A nanobody against a bacterial PH domain, mutant by mutant

The surface this nanobody covered was a short stretch near the start of a PH domain-containing protein from Paenibacillaceae. It ran through a helix, around a loop and into a strand, mixing hydrophobic side chains with glutamines, glutamates and exposed backbone. Every structure and binding verdict here came from computation, with nothing measured.

Target sequence: MALFASGENREKHIQQLQEFLFEGEQIERTYGLSSNFVALTNKRLIYVGKIPLSKQTQVTTIPYSKIEEIGFEITGNFSLTNKINVTTRAGKHELEFDKAANIKEFYINLSRHIC

Starting nanobody: QVKLEESGGGSVQTGGSLRLTCAASGRTSILALMGWFRQAPGKEREFVSGINWSDGSTGYADSVKGRFTISRDNAKNTVDLQMNSLKPEDTAIYYCAAGVVRIDYTSEKLYVYWGQGTQVTVSS

This is the structural model for those sequences.
Amino acid sequence: MALFASGENREKHIQQLQEFLFEGEQIERTYGLSSNFVALTNKRLIYVGKIPLSKQTQVTTIPYSKIEEIGFEITGNFSLTNKINVTTRAGKHELEFDKAANIKEFYINLSRHIC
Amino acid sequence: QVKLEESGGGSVQTGGSLRLTCAASGRTSILALMGWFRQAPGKEREFVSGINWSDGSTGYADSVKGRFTISRDNAKNTVDLQMNSLKPEDTAIYYCAAGVVRIDYTSEKLYVYWGQGTQVTVSS
């Protein structure tokens, strides 16, 4: 594995997430977001973030089968942003990745799970 | 929720062999990695050997390659480390560790469950 600045699999995110795994579930990858993180497991997408104006952390499950679209945002000069939208019947979930995160890898890996 | 217990440590002379065993109990179905780390007095804990549950691949630190062998017994929920041709510099506390991320058994940060450690002492 090449040595580089890590936006993936941060120890604190893995420590937080492991208690929410069910039988037979393993983490494939975590990705840092601007204020929290998102994880891909062999079963689901898990979004971990804080509720605004609250000390509480929300852990949200999005089953891969419930994801209808994944969208990359681009600028008018065709440069990629740090945002990916994940669309379900319940709505659009905007994921804002921190600068260290490999956004292209996330898009490809999530696409692999839903297609 | 996962408990790891090491056994098989002890004292041996240079050139000798020991076999360490790590027994996992509890929610073992979430485990994706198992490995061995060691910490010599006054030094940082270092990776020794690991095994990836998903593809069965194994890896070793350069300092033990060819002398140590890691193996898994799914029926017993154990991982063994066979240590041959032991040297005084192998003296350390050996820790069994397990992780829940499917990738990269060499990174200590991916291991979330740890045993209490077993002492291995190699005398001249």
């Amino acid at each position: 594995m090449a040595l580089f600045a890590s936006g993936e699999n941060r120890e604190k995110h893995i420590q937080q997430l492991q208690e929410f795994l069910f039988e037979g579930e393993q983490i494939e990858r975590t990705y840092g977001l601007s204020s929290n993180f998102v994880a891909l497991t062999n079963k689901r997408l898990i979004y971990v973030g804080k509720i605004p104006l609250s000390k509480q952390t929300q852990v949200t499950t999005i089953p891969y089968s419930k994801i209808e679209e994944i969208g990359f945002e681009i600028t008018g000069n065709f440069s990629l942003t740090n945002k990916i939208n994940v669309t379900t019947r319940a709505g659009k979930h905007e994921l804002e990745f921190d600068k260290a995160a490999n956004i292209k890898e996330f898009y490809i890996n999530l696409s692999r799970h839903i297609c | 929720q996962v408990k790891l217990e090491e056994s098989g440590g002890g004292s041996v002379q240079t050139g000798g062999s020991l076999r360490l065993t790590c027994a996992a109990s509890g929610r073992t179905s979430i485990l994706a990695l198992m490995g061995w780390f060691r910490q010599a007095p006054g030094k940082e804990r270092e990776f020794v050997s690991g095994i990836n549950w998903s593809d069965g691949s194994t890896g070793y630190a350069d300092s033990v390659k060819g002398r140590f062998t890691i193996s898994r017994d799914n029926a017993k929920n154990t991982v063994d480390l066979q240590m041959n041709s032991l040297k005084p510099e192998d003296t350390a506390i050996y820790y069994c560790a397990a992780g829940v991320v499917r990738i990269d058994y060499t990174s200590e940060k991916l291991y979330v469950y740890w045993g209490q450690g077993t002492q291995v002492t190699v005398s001249s």

Numbering is sequential along each chain, not by an antibody scheme. The binder's CDR1 lay along the target loop from Leu21 to Gln26, while its CDR3 met the helix and paired backbones with target Ile27. This design was the first baseline, the best so far against which a mutant was judged.

Given arginine 102 to isoleucine and leucine 110 to isoleucine, both in CDR3, the binder was predicted to bind worse. Arg102 had hydrogen-bonded to target Gln26 and formed a salt bridge with Glu28, neither of which an isoleucine side chain can do. Leu110 had rested against target Asn9. The mutant could not be placed reliably, and either mutation might have been responsible.

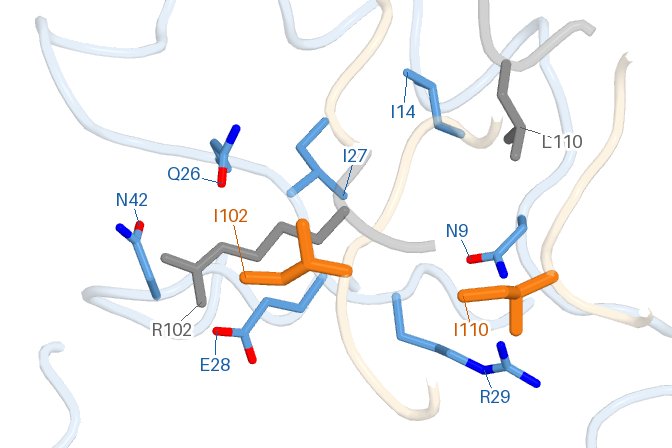
Positions 102 and 110 as isoleucines near target Asn9, Gln26 and Glu28, with old side chains gray, new ones orange and target residues blue. Dashes in these pictures mark polar contacts in a single prediction; the text follows the consensus of the predictions, so the two can differ.

When valine 100 to tryptophan and lysine 109 to tyrosine were made in CDR3, predicted recognition deteriorated. Val100 had sat against target Leu21 and Ile27, and Lys109 had hydrogen-bonded to the backbone of target Glu8 and Asn9. No trustworthy arrangement emerged, but tryptophan may have been too bulky, or the lysine's amino group may have been missed.

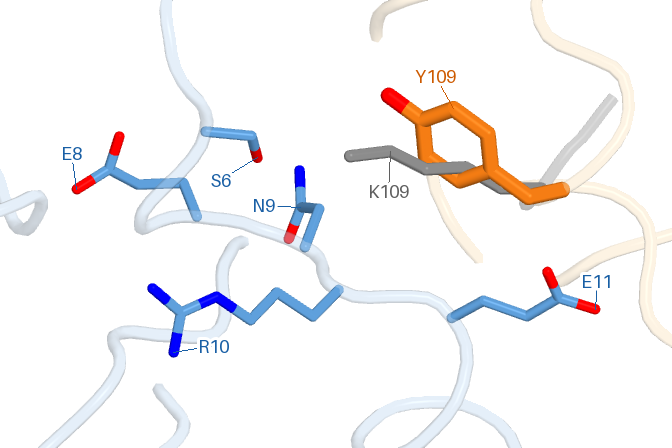
Lysine 109 to tyrosine, overlaid on the baseline near target Glu8, Asn9 and Glu11.

The computed outcome for isoleucine 103 to lysine, in CDR3, was a gain. Ile103 had only grazed target Glu28 and Arg29, the lysine made no lasting contact, and binder Ser29 lost its hydrogen bond to target Glu23. The contacts did not explain the gain, though shedding an underused hydrophobic side chain may have helped. Lys103 entered the baseline.

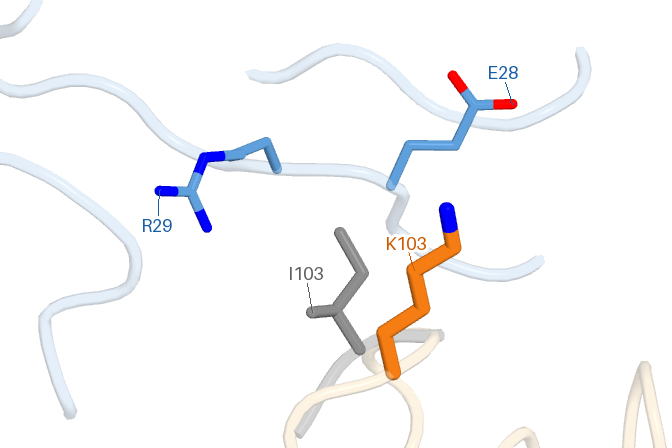
Isoleucine 103 to lysine beside target Glu28 and Arg29.

Within CDR1, serine 29 to threonine and isoleucine 30 to valine sharply decreased predicted affinity. Binder Ser29 had nestled against target Glu23 and hydrogen-bonded to Gln26 and the backbone of Gly24, while Ile30 leaned on target Leu21. The new complex was too uncertain to read. An added methyl might have crowded the loop, or a shorter side chain fallen short of the leucine.

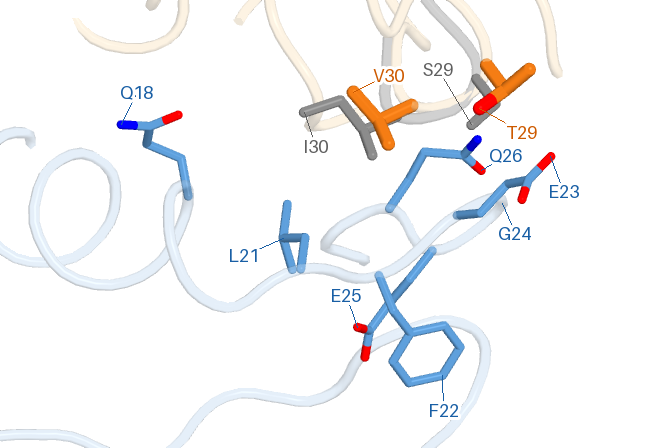
Serine 29 to threonine and isoleucine 30 to valine, overlaid on the baseline along target Leu21 to Gln26.

With serine 29 to histidine and lysine 109 to serine, the modelled complex seemed far more loosely bound. Both original residues had hydrogen-bonded to target backbone, at Gly24 and Asn9 respectively. Histidine is much larger than serine, and serine lacks lysine's reach, so either could have broken an anchor. No dependable structure showed which.

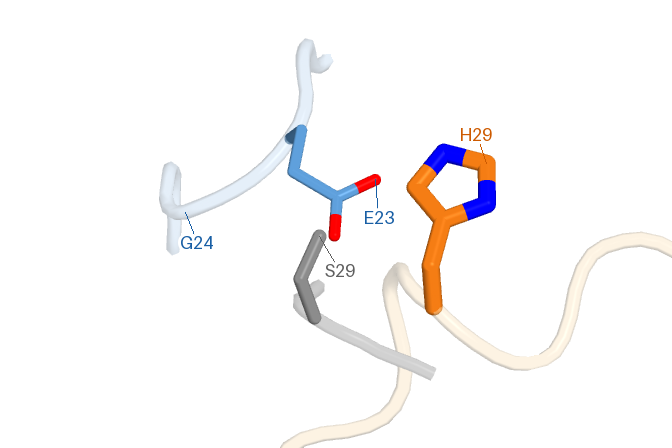
Serine 29 to histidine beside target Glu23 and Gly24.

The valine 100 to proline mutant was expected to bind far more weakly than the baseline. Besides its hydrophobic contacts, Val100 had shared a backbone hydrogen bond with target Ile27. Proline restricts the backbone and has no amide hydrogen, which perhaps did not suit CDR3 as it then stood. The mutant's position on the target stayed unresolved.

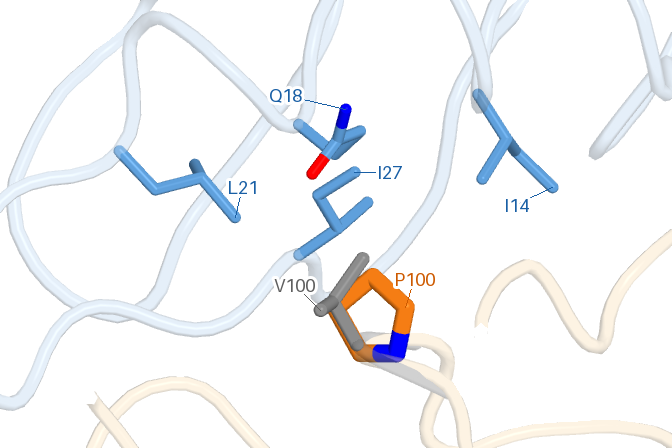
Valine 100 to proline, overlaid on the baseline among target Ile14, Leu21 and Ile27.

Given valine 101 to isoleucine and arginine 102 to histidine in CDR3, the binder was predicted to bind much worse. Val101 had fitted against target Ile14 and Ile27, and Arg102 had reached Gln26 and Asn42. With no credible model, the cause could have been isoleucine's extra carbon or histidine's shorter, mostly uncharged side chain.

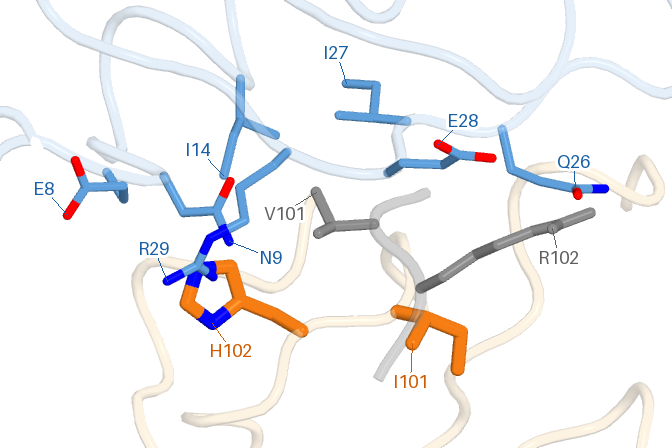
Valine 101 to isoleucine and arginine 102 to histidine, overlaid on the baseline near target Ile14, Gln26 and Ile27.

When serine 54 to asparagine was made in CDR2, predicted recognition deteriorated severely. Ser54 had held no regular contact with the target, and the mutant could not be positioned with confidence, so the contacts offered no explanation.

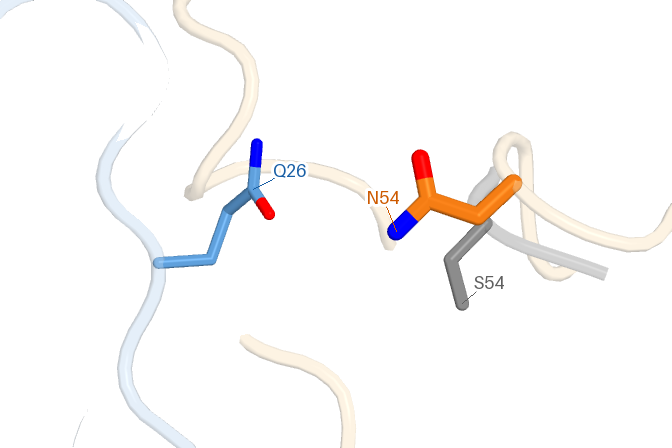
Serine 54 to asparagine, overlaid on the baseline near target Gln26.

The computed outcome for serine 29 to asparagine was a large loss. This time the CDR1 serine was changed alone. Asparagine can also hydrogen-bond, yet no convincing complex formed. Together with the threonine and histidine mutants, this suggested that the spot beside target Glu23 and Gly24 had room for only a very small side chain.

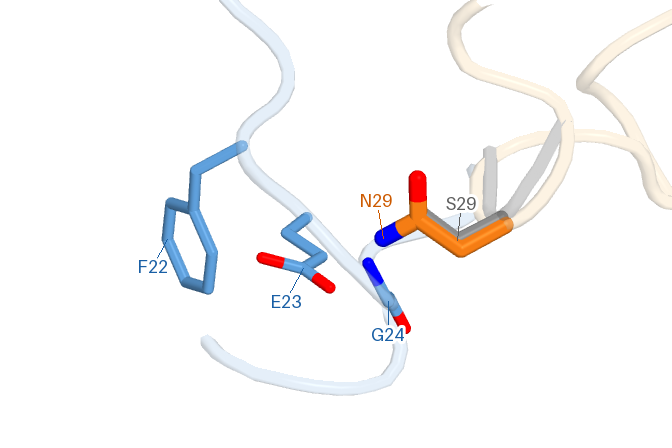
Serine 29 to asparagine, overlaid on the baseline near target Phe22, Glu23 and Gly24.

Within CDR1, leucine 33 to isoleucine increased predicted affinity. Neither residue kept contact with the target, so any benefit was presumably indirect. Isoleucine branches closer to the backbone and may have steadied the loop. Ile33 joined Lys103 in the baseline.

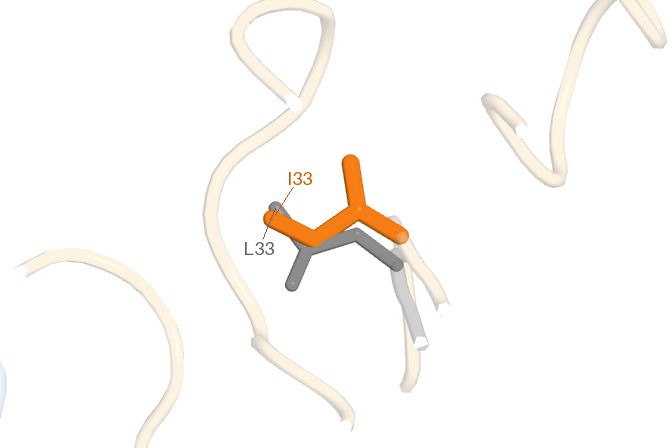
Leucine 33 to isoleucine, with no target residue close enough to draw.

With leucine 31 to isoleucine, also in CDR1, the modelled complex seemed about as tightly bound. Both side chains merely brushed target Gln26, which probably left little to gain or lose. Binder Leu110 picked up a contact with target Ile14, but the baseline kept Leu31.

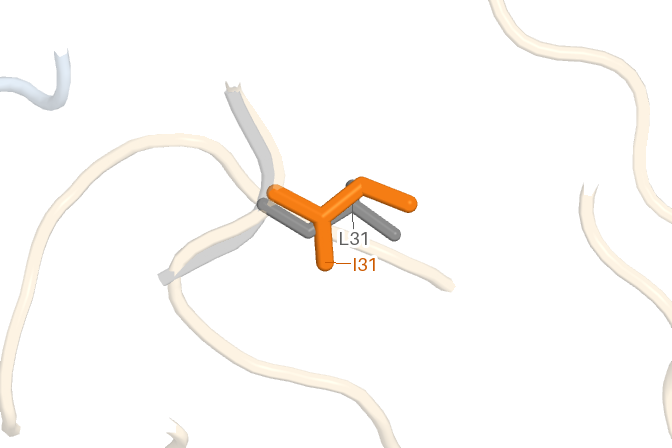
Leucine 31 to isoleucine, with no target residue in drawing range.

The mutant with arginine 27 to phenylalanine and valine 101 to tyrosine was expected to bind far more weakly. Binder Arg27, in CDR1, had hydrogen-bonded to the backbone of target Leu21, which a phenyl ring cannot do. Tyrosine may also have overfilled the valine's place against target Ile14 and Ile27. No reliable structure was available to separate these possibilities.

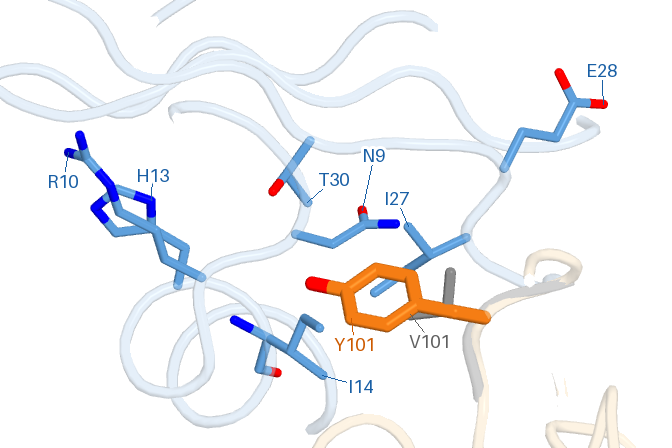
Valine 101 to tyrosine, overlaid on the baseline near target Ile14 and Ile27.

Given serine 54 to asparagine and valine 100 to proline together, the binder was predicted to bind much worse. Asn54 hydrogen-bonded to target Gln26. Pro100 kept the backbone bond to target Ile27 but lay against Ile14 and Gln18 instead of Leu21. Binder Ser29 lost its bond to Gln26, and Arg102 its contact with target Asn42, so the new contacts may have come at the expense of established ones.

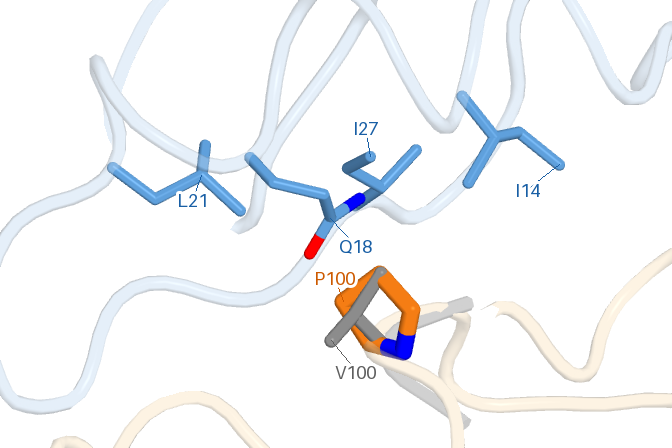
Valine 100 to proline among target Ile14, Gln18, Leu21 and Ile27.

When serine 54 to asparagine was made alone on this baseline, predicted recognition deteriorated. The asparagine again bonded to target Gln26, where serine had offered nothing, and binder Val100 gained contact with target Ile27. Those additions did not explain the decline, but they showed that more contacts need not mean a better prediction.

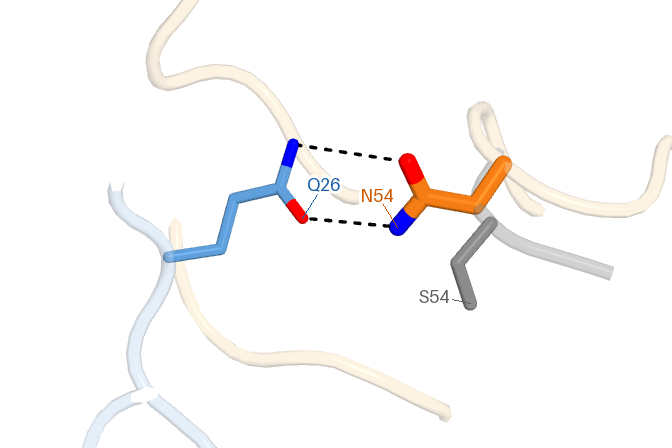
Serine 54 to asparagine beside target Gln26.

The computed outcome for valine 100 to proline with lysine 103 to glycine was a gain. Where valine had touched target Leu21, proline touched Ile14, Leu21 and Ile27, keeping the backbone bond. Binder Arg27 added a hydrogen bond to the backbone of target Gln18. Gly103, like the lysine, stayed clear of the target. Proline had fared badly alongside Lys103, so glycine's flexibility may have let CDR3 accommodate the rigid ring, although glycine was never tried alone. Both mutations entered the baseline.

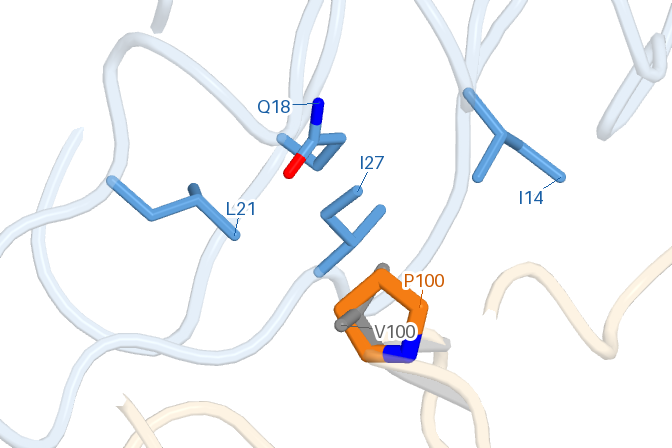
Valine 100 to proline with target Ile14, Gln18, Leu21 and Ile27.

Within this new baseline, serine 54 to asparagine left predicted affinity essentially unaltered. Asn54 and the backbone of binder Leu31 gained hydrogen bonds to target Gln26, while binder Ser29 lost its bond to that residue and Arg102 stopped packing against it. The glutamine appeared simply to trade partners, and Ser54 stayed.

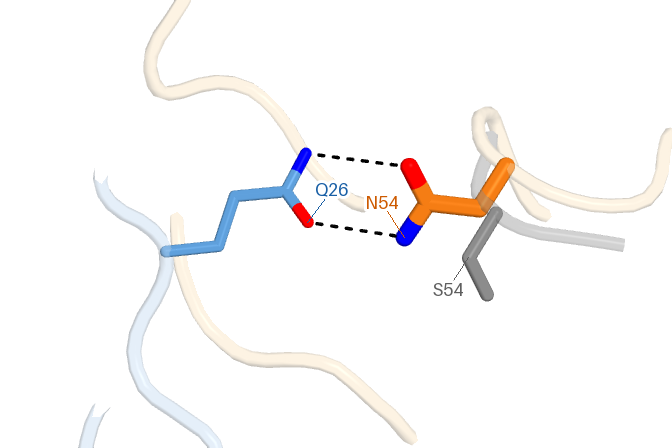
Serine 54 to asparagine next to target Gln26.

With leucine 31 to isoleucine on the same baseline, the modelled complex seemed just about as tightly bound. A glancing contact with target Gln26 became a backbone hydrogen bond, and binder Val112 settled against target Gln18. Neither brought a clear advantage, so the mutation was not kept.

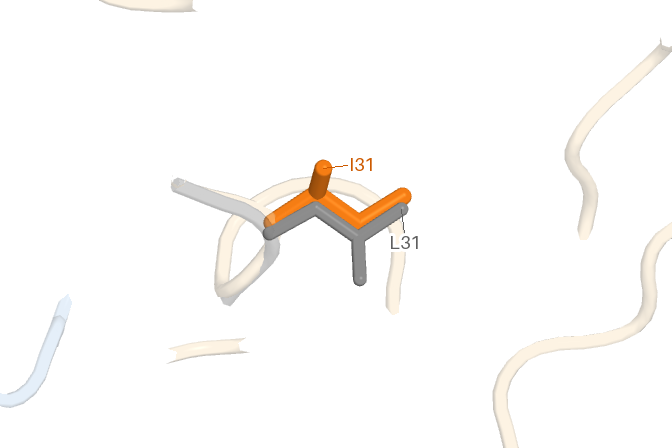
Leucine 31 to isoleucine, with no target residue near enough to show.

The mutant with valine 101 to glutamate and leucine 110 to valine was expected to bind far more weakly. Glutamate put a charge where valine had met target Ile14 and Ile27, and burying a charge is usually costly. The shorter residue at 110 might also have lost target Asn9. Both remained guesses, since the predicted placement was unreliable.

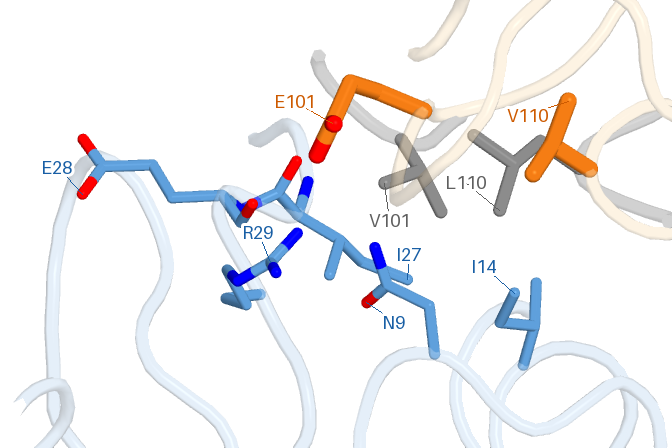
Valine 101 to glutamate and leucine 110 to valine, overlaid on the baseline near target Asn9, Ile14 and Ile27.

Given valine 112 to methionine in CDR3, the binder was predicted to bind worse. Valine had skimmed the target helix at Ile14, Gln15 and Gln18. Methionine pressed against Glu11 and Ile14, but binder Lys109 lost its hydrogen bond to the backbone of target Asn9. The longer side chain may have nudged that anchor away.

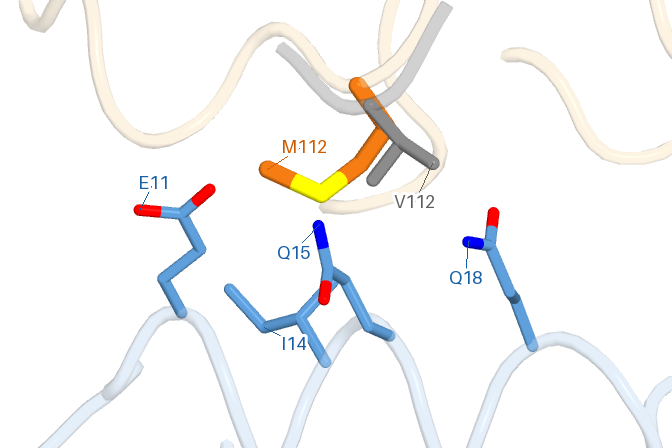
Valine 112 to methionine near target Glu11, Ile14, Gln15 and Gln18.

The best design overall carried leucine 33 to isoleucine, valine 100 to proline and isoleucine 103 to glycine, the last by way of lysine. It was predicted to bind far better than the start, although its modelled interface was only moderately certain.

Final nanobody: QVKLEESGGGSVQTGGSLRLTCAASGRTSILAIMGWFRQAPGKEREFVSGINWSDGSTGYADSVKGRFTISRDNAKNTVDLQMNSLKPEDTAIYYCAAGPVRGDYTSEKLYVYWGQGTQVTVSS

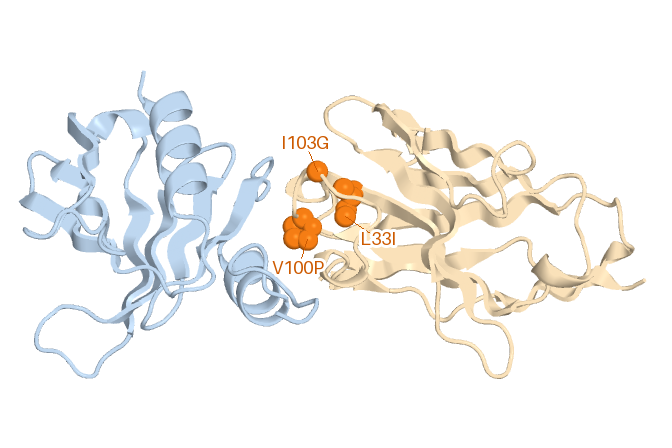
The final complex, with the target pale blue, the binder pale orange and side chains that differ from the start as orange spheres.

The predictions favored compact, nonpolar binder residues on the target patch of Ile14, Leu21 and Ile27: Pro100 and Val101, with Ile30 alongside, and backbone bonds from positions 100 and 102 to Ile27. Proline paid off only in company with Gly103, which, like Ile33, made no steady contact itself.

Around that core, the predictions favored polar anchors. Small Ser29 fitted the target loop at Gly24, long Arg102 reached target Gln26 and Glu28, and Tyr113 bonded to target Gln18. Binder Arg27 and Lys109 held exposed target backbone, with Leu110 resting on target Asn9. Much of this evidence came from double mutants, and Tyr113 was never varied. The changes to avoid were a larger residue at 29, aromatic bulk or charge in the core, removal of the long basic anchors, and added contacts from Asn54 or Met112, which never improved predicted binding.